The target was a bacterial acyl-CoA thioesterase.

Target sequence: MSSKLIHPLRVRYAECDPQGVVFNSRYLEYFDVALTELWREALGSYEDVMEELEVDLLVAEAGVRYRSPLRFDEEFEIHAVVSRLGTTSTTIAIAIMRGDEQVAEGELRHVFVHRGTAAKTAIPERVRTALSAYGEESPQPIR

Starting nanobody, numbered sequentially along its chain: DVQLVESGGGLVQPGGSLRLSCAASESIPEWIALAWYRQGPGEQRELVAVIQSGGRTYYADSVKGRFTISRDNAKNMVYLLMSNLRPEDTAVYYCNRLFEEPWGQGTQVTVSS

Computed backbone of the complex, before any changes:
């Protein structure tokens, strides 16, 4: 079965400019929430797992694209999938949804490193297995 | 075609300090992680410090607390401030996008009495 993270949030005062519009810088914080929640669903405690496996994650690249503003007190959902599982890296694709409207999207690309030395390392098998359940399904031509 | 050119290396005594500079030939987007690496004699190139998207930093344990990475996007510069240098910090230092190629010429740092 393929899973997708769906995590509901509500816009808070601290996230908004004086006109009640969410600051663009806050969207990377929402992406960080998505990452944390996806890891929790997939593997449980993120910090415990990373410590046990002696790995860390480094964010090599992040991207955000804004379509429509979020405003104070609006409810929205963060949707996330694993769009790529490489040998040492992953890409998490994220969409910010207000109802059926996608108001923003982006991606985070992470590289696994050995904790302490920061040497690039393969995704541990336990992590690969857990994240593979969150794979992105691409449309396929009708056969 | 962004070129990254390292400079600021030299000979320094143990306990000393140096600031390395990395000049980019053109603007590098803030959301692209940049890093310093080093390669000692006969050793593999190793990651030293990263400045990630959003400004968060990461350091290898061997340099944590002694080295500081920073970037100045207005000047297209990345810096590595090295303090309390030790002989084992002797290496050629390289700047690049995190885990990307190709590599520049690097800048030699030699820590010796």
């Amino acid at each position: 079965m393929s899973s997708k993270l769906i995590h509901p949030l509500r816009v808070r005062y601290a996230e908004c400019d004086p006109q009640g519009v969410v600051f663009n810088s806050r969207y990377l914080e929402y992406f960080d929430v998505a990452l944390t929640e996806l890891w929790r669903e997939a593997l449980g405690s993120y910090e415990d797992v990373m410590e046990e496996l002696e790995v860390d994650l480094l964010v090599a690249e992040a991207g955000v694209r804004y379509r429509s503003p979020l405003r104070f007190d609006e409810e929205f959902e963060i949707h996330a999938v694993v769009s790529r599982l490489g040998t040492t890296s992953t890409t998490i694709a994220i969409a910010i949804m207000r109802g059926d409207e996608q108001v923003a999207e982006g991606e985070l690309r992470h590289v696994f490193v050995h904790r302490g030395t920061a040497a690039k390392t393969a995704i541990p098998e336990r992590v690969r297995t857990a994240l593979s359940a969150y794979g992105e399904e691409s449309p396929q031509p009708i056969r | 075609d962004v070129q990254l050119v390292e400079s600021g290396g030299g000979l320094v005594q143990p306990g000393g300090s140096l600031r390395l500079s990395c000049a980019a030939s053109e603007s590098i987007p803030e959301w692209i992680a940049l890093a310093w690496y080093r390669q000692g004699p006969g050793e593999q190139r190793e990651l030293v410090a990263v400045i990630q998207s959003g400004g968060r930093t990461y350091y290898a344990d061997s340099v944590k607390g002694r080295f500081t990475i920073s970037r100045d996007n207005a000047k297209n510069m990345v810096y590595l401030l090295m303090s309390n240098l030790r002989p084992e910090d002797t290496a050629v230092y390289y700047c690049n996008r995190l885990f990307e190629e190709p590599w520049g010429q690097g800048t030699q740092v030699t820590v010796s009495s």

All structures and effects on binding described here are computed estimates, plausible but never measured.

## Design 1: A33M and F99Y

Binder A33 in CDR1 lay against target A60, sharing a backbone hydrogen bond, while F99 in CDR3 touched target V111, V113 and K120. The predicted verdict on A33M with F99Y was a large loss. No reliable complex emerged, and neither mutation could be blamed alone.

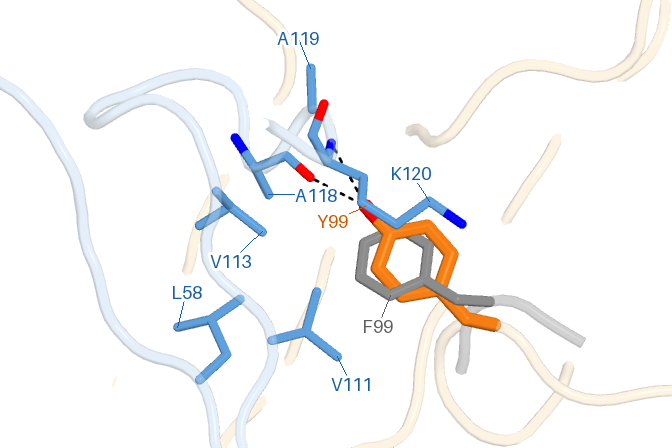
F99Y is shown with the old side chain in gray, the new in orange, and target residues including V111, V113 and K120 in blue. Throughout, dashed lines are the polar contacts of just the one model drawn; some don't hold up in repeat predictions, and the text doesn't count them.

## Design 2: Y58L

Binder Y58 in CDR2 hydrogen-bonded to target D56 and rested against target L58 and A118. For predicted binding, Y58L was highly detrimental. The binder's placement became uncertain, suggesting that leucine could not replace the broad ring.

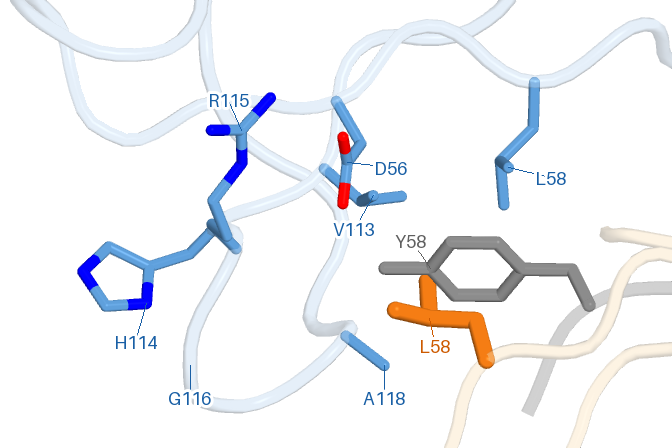
Y58L is shown with target D56, L58 and A118.

## Design 3: F99L

F99L removed the binder's ring from target V111, V113 and K120. The modelled interaction was weaker than that of the working design, still the starting nanobody. No dependable pose was found, but leucine may have covered the two valines less well.

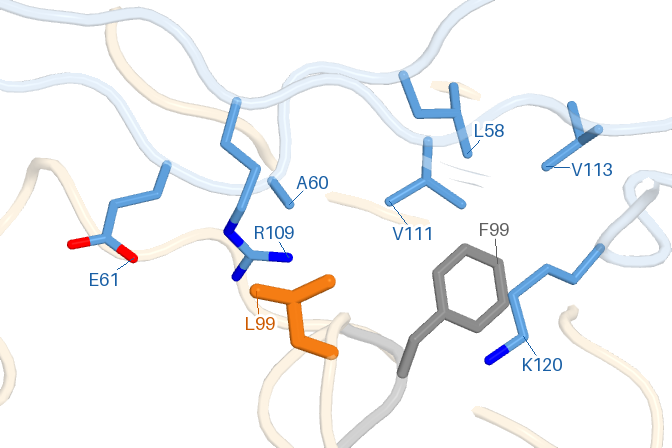
F99L is overlaid on the earlier design's pose, beside target V111, V113 and K120.

## Design 4: S53G

Binder S53 in CDR2 only grazed target V59 and A62. With S53G, the binder was expected to bind about as before. Glycine still brushed target V59, so the serine apparently contributed little. The mutation was not kept.

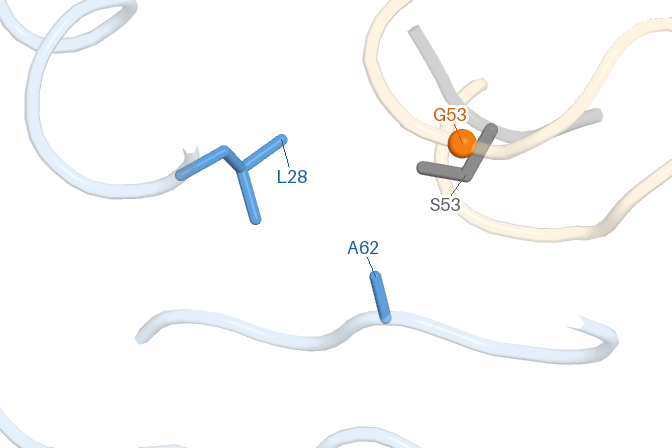
S53G is shown with target L28 and A62.

## Design 5: L98I

Binder L98 in CDR3 sat against the target's strand residues L58 and A60. L98I registered as a predicted loss. The complex could not be modelled with confidence; branching nearer the backbone perhaps fitted the strand poorly.

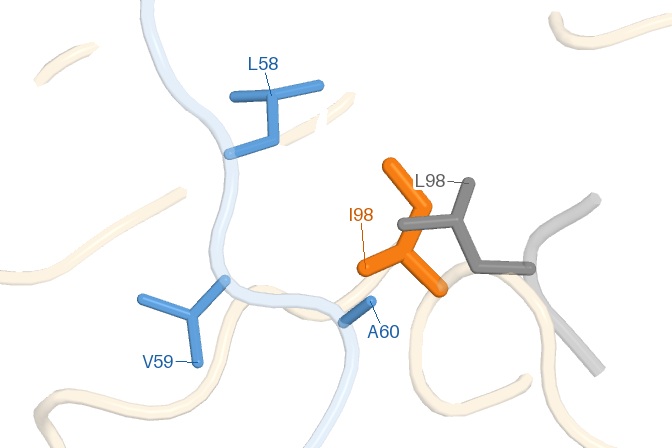
L98I is shown with target L58, V59 and A60.

## Design 6: A33G and V50I

Binder A33 contacted target A60, whereas V50 in CDR2 scarcely reached target L58. As far as computed binding went, A33G with V50I was very harmful. No clear binding arrangement remained. A looser backbone or crowding by isoleucine could have been responsible.

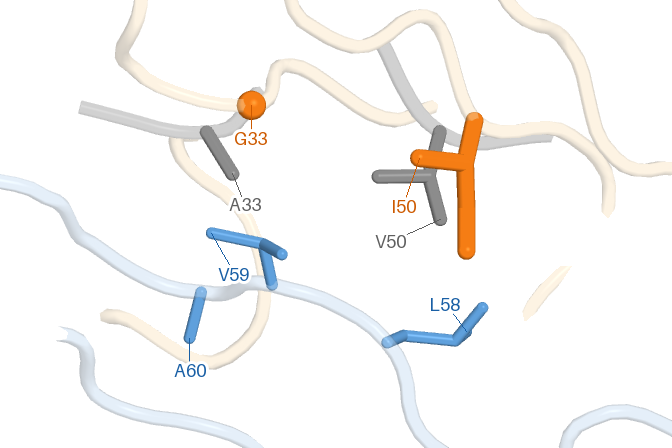
A33G and V50I are shown with target L58, V59 and A60.

## Design 7: S53Y

S53Y placed a large ring where the binder's serine had skimmed target V59 and A62. Carrying it, the binder formed a far stronger predicted interaction, and this became the working design. Tyrosine nestled against target L28, V59, A62 and L108 and hydrogen-bonded to target D32. It probably filled an underused hydrophobic patch between helix and sheet.

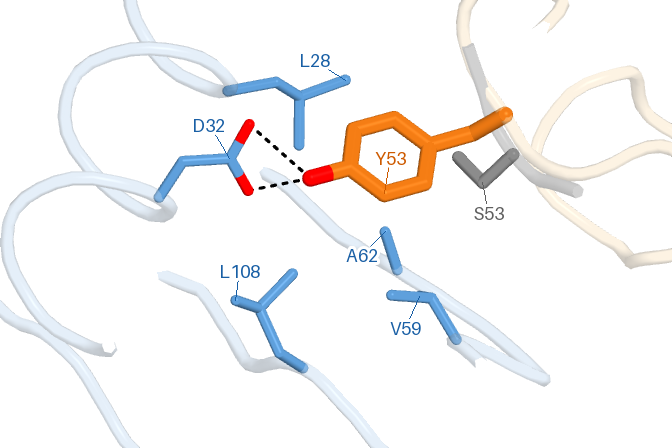
S53Y is shown with target L28, D32, V59, A62 and L108.

## Design 8: Y58L

In the new working design, binder Y58 bonded to target D56 and touched target L58, V113 and A118. With Y58L, the binder was predicted to bind much less readily. Leucine reached only target D56 and L58, without the hydrogen bond, and binder Y53 lost contact with target A62. The ring's reach seemed important.

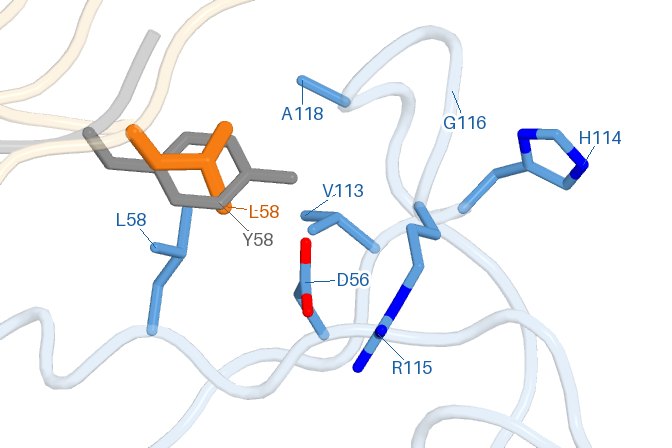
Y58L is shown with target D56, L58, V113 and A118.

## Design 9: Y53F and Y58F

Y53F and Y58F removed the binder hydroxyls that bonded to target D32 and D56, respectively. The computed result was a loss. Both rings kept most of their packing, and binder W31 gained contact with target L28, but both hydrogen bonds disappeared. At least one hydroxyl probably helped, though this pair could not reveal which.

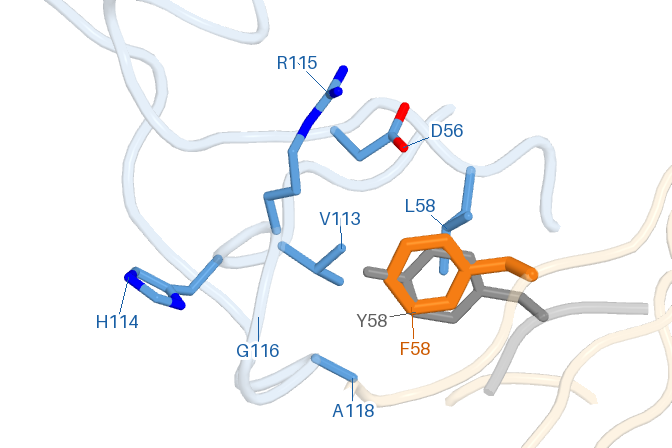
Y58F is shown with target D56, L58, V113 and A118.

## Design 10: Y53I and G54L

Binder Y53 spanned the target's helix and sheet, while its neighbor G54 made no lasting contact. For predicted binding, Y53I with G54L was beneficial, and both entered the working design. Isoleucine touched target V59, and leucine reached L28 and E29 on the target helix. Two aliphatic side chains apparently shared this surface better than one ring covered it, although their contributions were not separated.

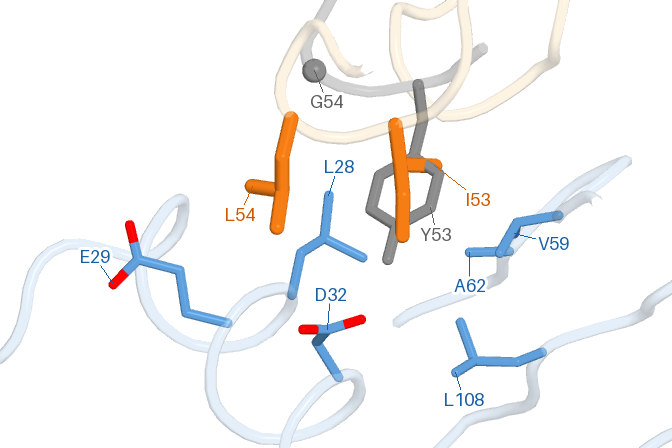
Y53I and G54L are shown with target L28, E29, D32 and V59.

## Design 11: F99Y

F99Y added a hydroxyl to the binder ring lying on target V111, V113 and K120. The modelled interaction roughly matched that of the working design, which retained F99. Tyrosine still touched target K120 but traded the valine contacts for hydrogen bonds to the target backbone at A118 and K120, while binder L98 picked up target V111. This seemingly even exchange cast suspicion on A33M in design 1, albeit in a different background.

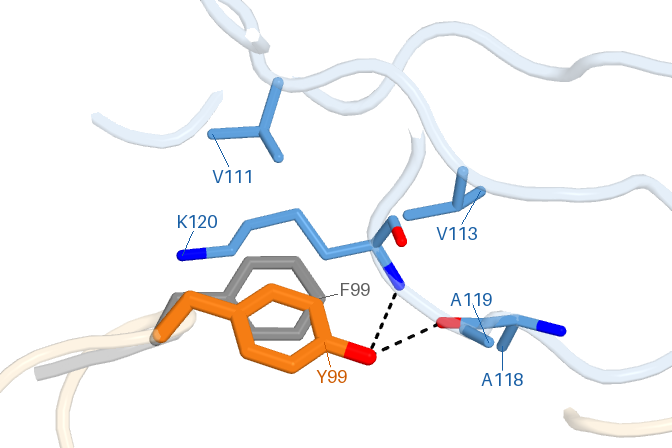
F99Y is shown with target V111, V113, A118 and K120.

## Design 12: Q52E

Binder Q52 in CDR2 leaned on target L58 and hydrogen-bonded to the backbone of target V59. After Q52E, the binder was expected to bind less readily. Glutamate kept the packing but lost the bond, and binder I32 loosened its contact with target E61. The likely reason was that an amide can donate a hydrogen bond to a backbone carbonyl, whereas a carboxylate cannot.

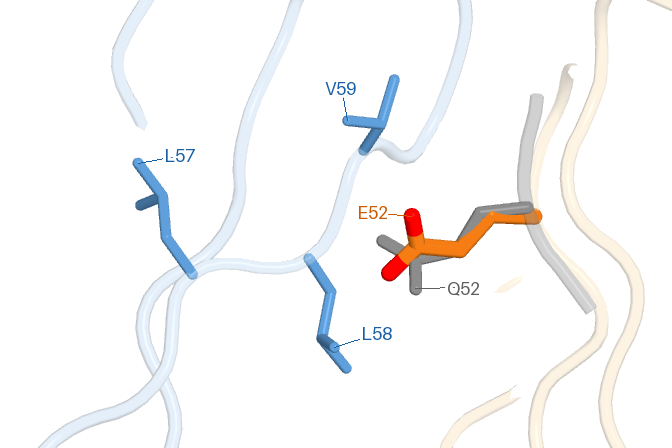
Q52E is shown with target L57, L58 and V59.

## Design 13: W31T

Binder W31 in CDR1 touched target A62 and paired with its backbone. The predicted verdict on W31T was a gain, and it joined the working design. Threonine preserved both contacts and added another hydrogen bond to that backbone. A small hydroxyl-bearing side chain presumably suited the exposed strand better than a bulky indole.

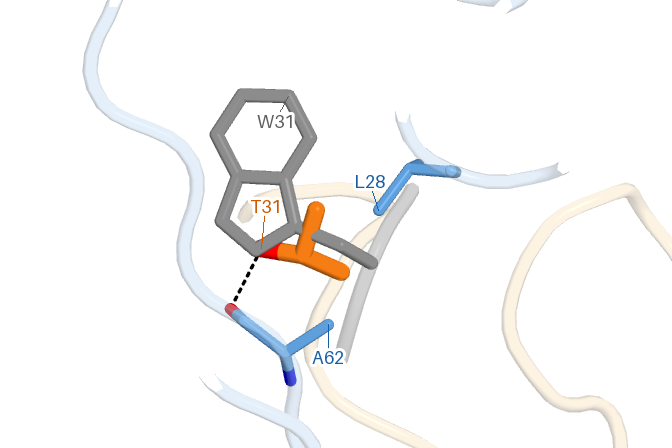
W31T is shown with target L28 and A62.

## Design 14: L54H and Y58R

Binder L54 touched target L28 and E29, while binder Y58 covered target D56, L58, V113 and A118. With L54H and Y58R, the computed interaction was weaker than the working design's. Histidine bonded to target D32 but left E29; arginine formed a salt bridge with target D56 but left V113 and A118. The new polar contacts, even with binder V50 now against target L58, apparently did not repay the lost packing.

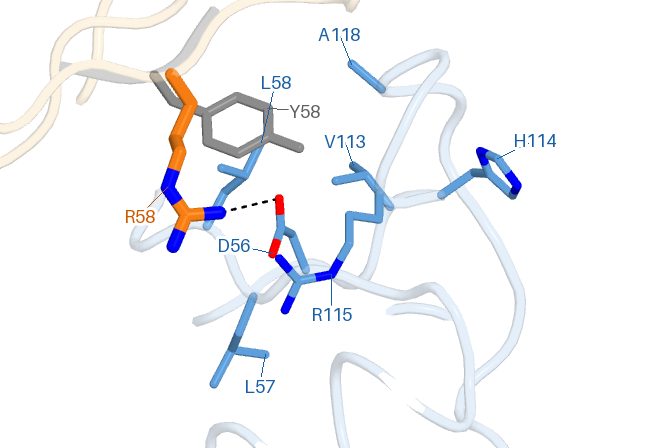
Y58R is shown with target D56, L58, V113 and A118.

## Design 15: Q52G and Y58N

Binder Q52 and Y58 both pressed on target L58, and bonded to target V59 and D56, respectively. Q52G with Y58N was severely detrimental to predicted binding. Glycine made no persistent contact, and asparagine touched only target L58. Shortening both side chains probably stripped away too much of CDR2's contact surface.

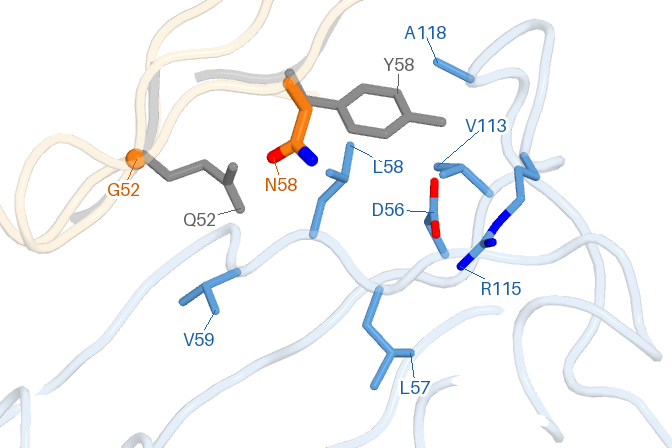
Q52G and Y58N are shown with target D56, L58, V59 and V113.

## Design 16: A33S and Y58F

A33S added a hydroxyl beside target A60, and Y58F removed the one bonded to target D56. The binder was predicted to bind much as before, and neither mutation was kept. Serine gained a hydrogen bond to the backbone of target V59, while phenylalanine preserved the ring's packing. The ring thus seemed more important than its hydroxyl, although opposing effects could have cancelled.

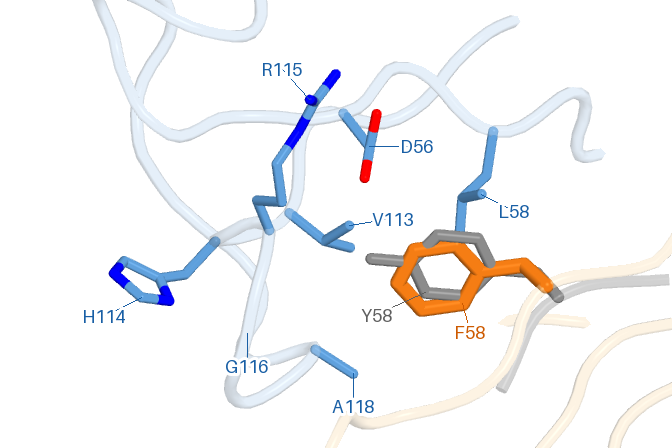
Y58F is shown with target D56, L58, V113 and A118.

## Design 17: I32W and L98Y

Binder I32 in CDR1 lightly brushed target A60 and E61, and binder L98 rested on target L58 and A60. I32W with L98Y produced a large predicted loss. Tyrosine kept leucine's partners, and tryptophan hardly reached target A60. Binder F99 lost target V113, although binder I53 and Y58 gained contacts with target A62 and G116, respectively. Crowding was possible, but the contacts did not explain so large a loss.

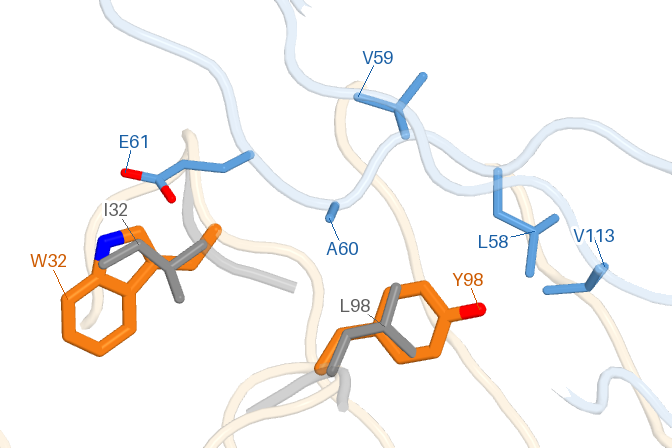
I32W and L98Y are shown with target L58, A60, E61 and V113.

## What the predictions favored

Design 13, carrying W31T, Y53I and G54L (a net S53I at position 53), was the best overall. Its interface was modelled with confidence, and its predicted binding far exceeded that of the starting nanobody.

Final sequence: DVQLVESGGGLVQPGGSLRLSCAASESIPETIALAWYRQGPGEQRELVAVIQILGRTYYADSVKGRFTISRDNAKNMVYLLMSNLRPEDTAVYYCNRLFEEPWGQGTQVTVSS

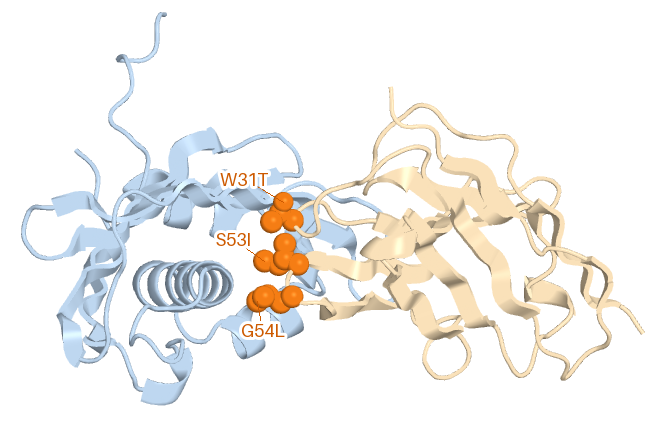
The final complex is shown with the target in pale blue, the binder in pale orange, and side chains differing from the start as orange spheres.

The predictions favored a binder that followed the target strand from L58 to A62, with small residues at binder positions 31 and 33 pairing with its backbone, a hydrogen-bond donor at 52 and leucine at 98. Hydrophobic side chains at binder 53 and 54 covered target V59 and the helix around L28, the region behind the largest gain. Aromatic rings were preferred at binder 58 and 99, together spanning target L58, V111, V113, A118 and K120.

Around this core, binder R56 and E100 formed salt bridges with target D32 and R109, and binder framework residues L47 and D61 met the target loop at A118 and G116, though none of these four was varied. The predictions disfavored replacing either aromatic ring with a nonaromatic side chain, or placing glutamate at 52 or isoleucine at 98. On the weaker evidence of paired mutations, they also disfavored methionine or glycine at 33 and large rings at 32 and 98.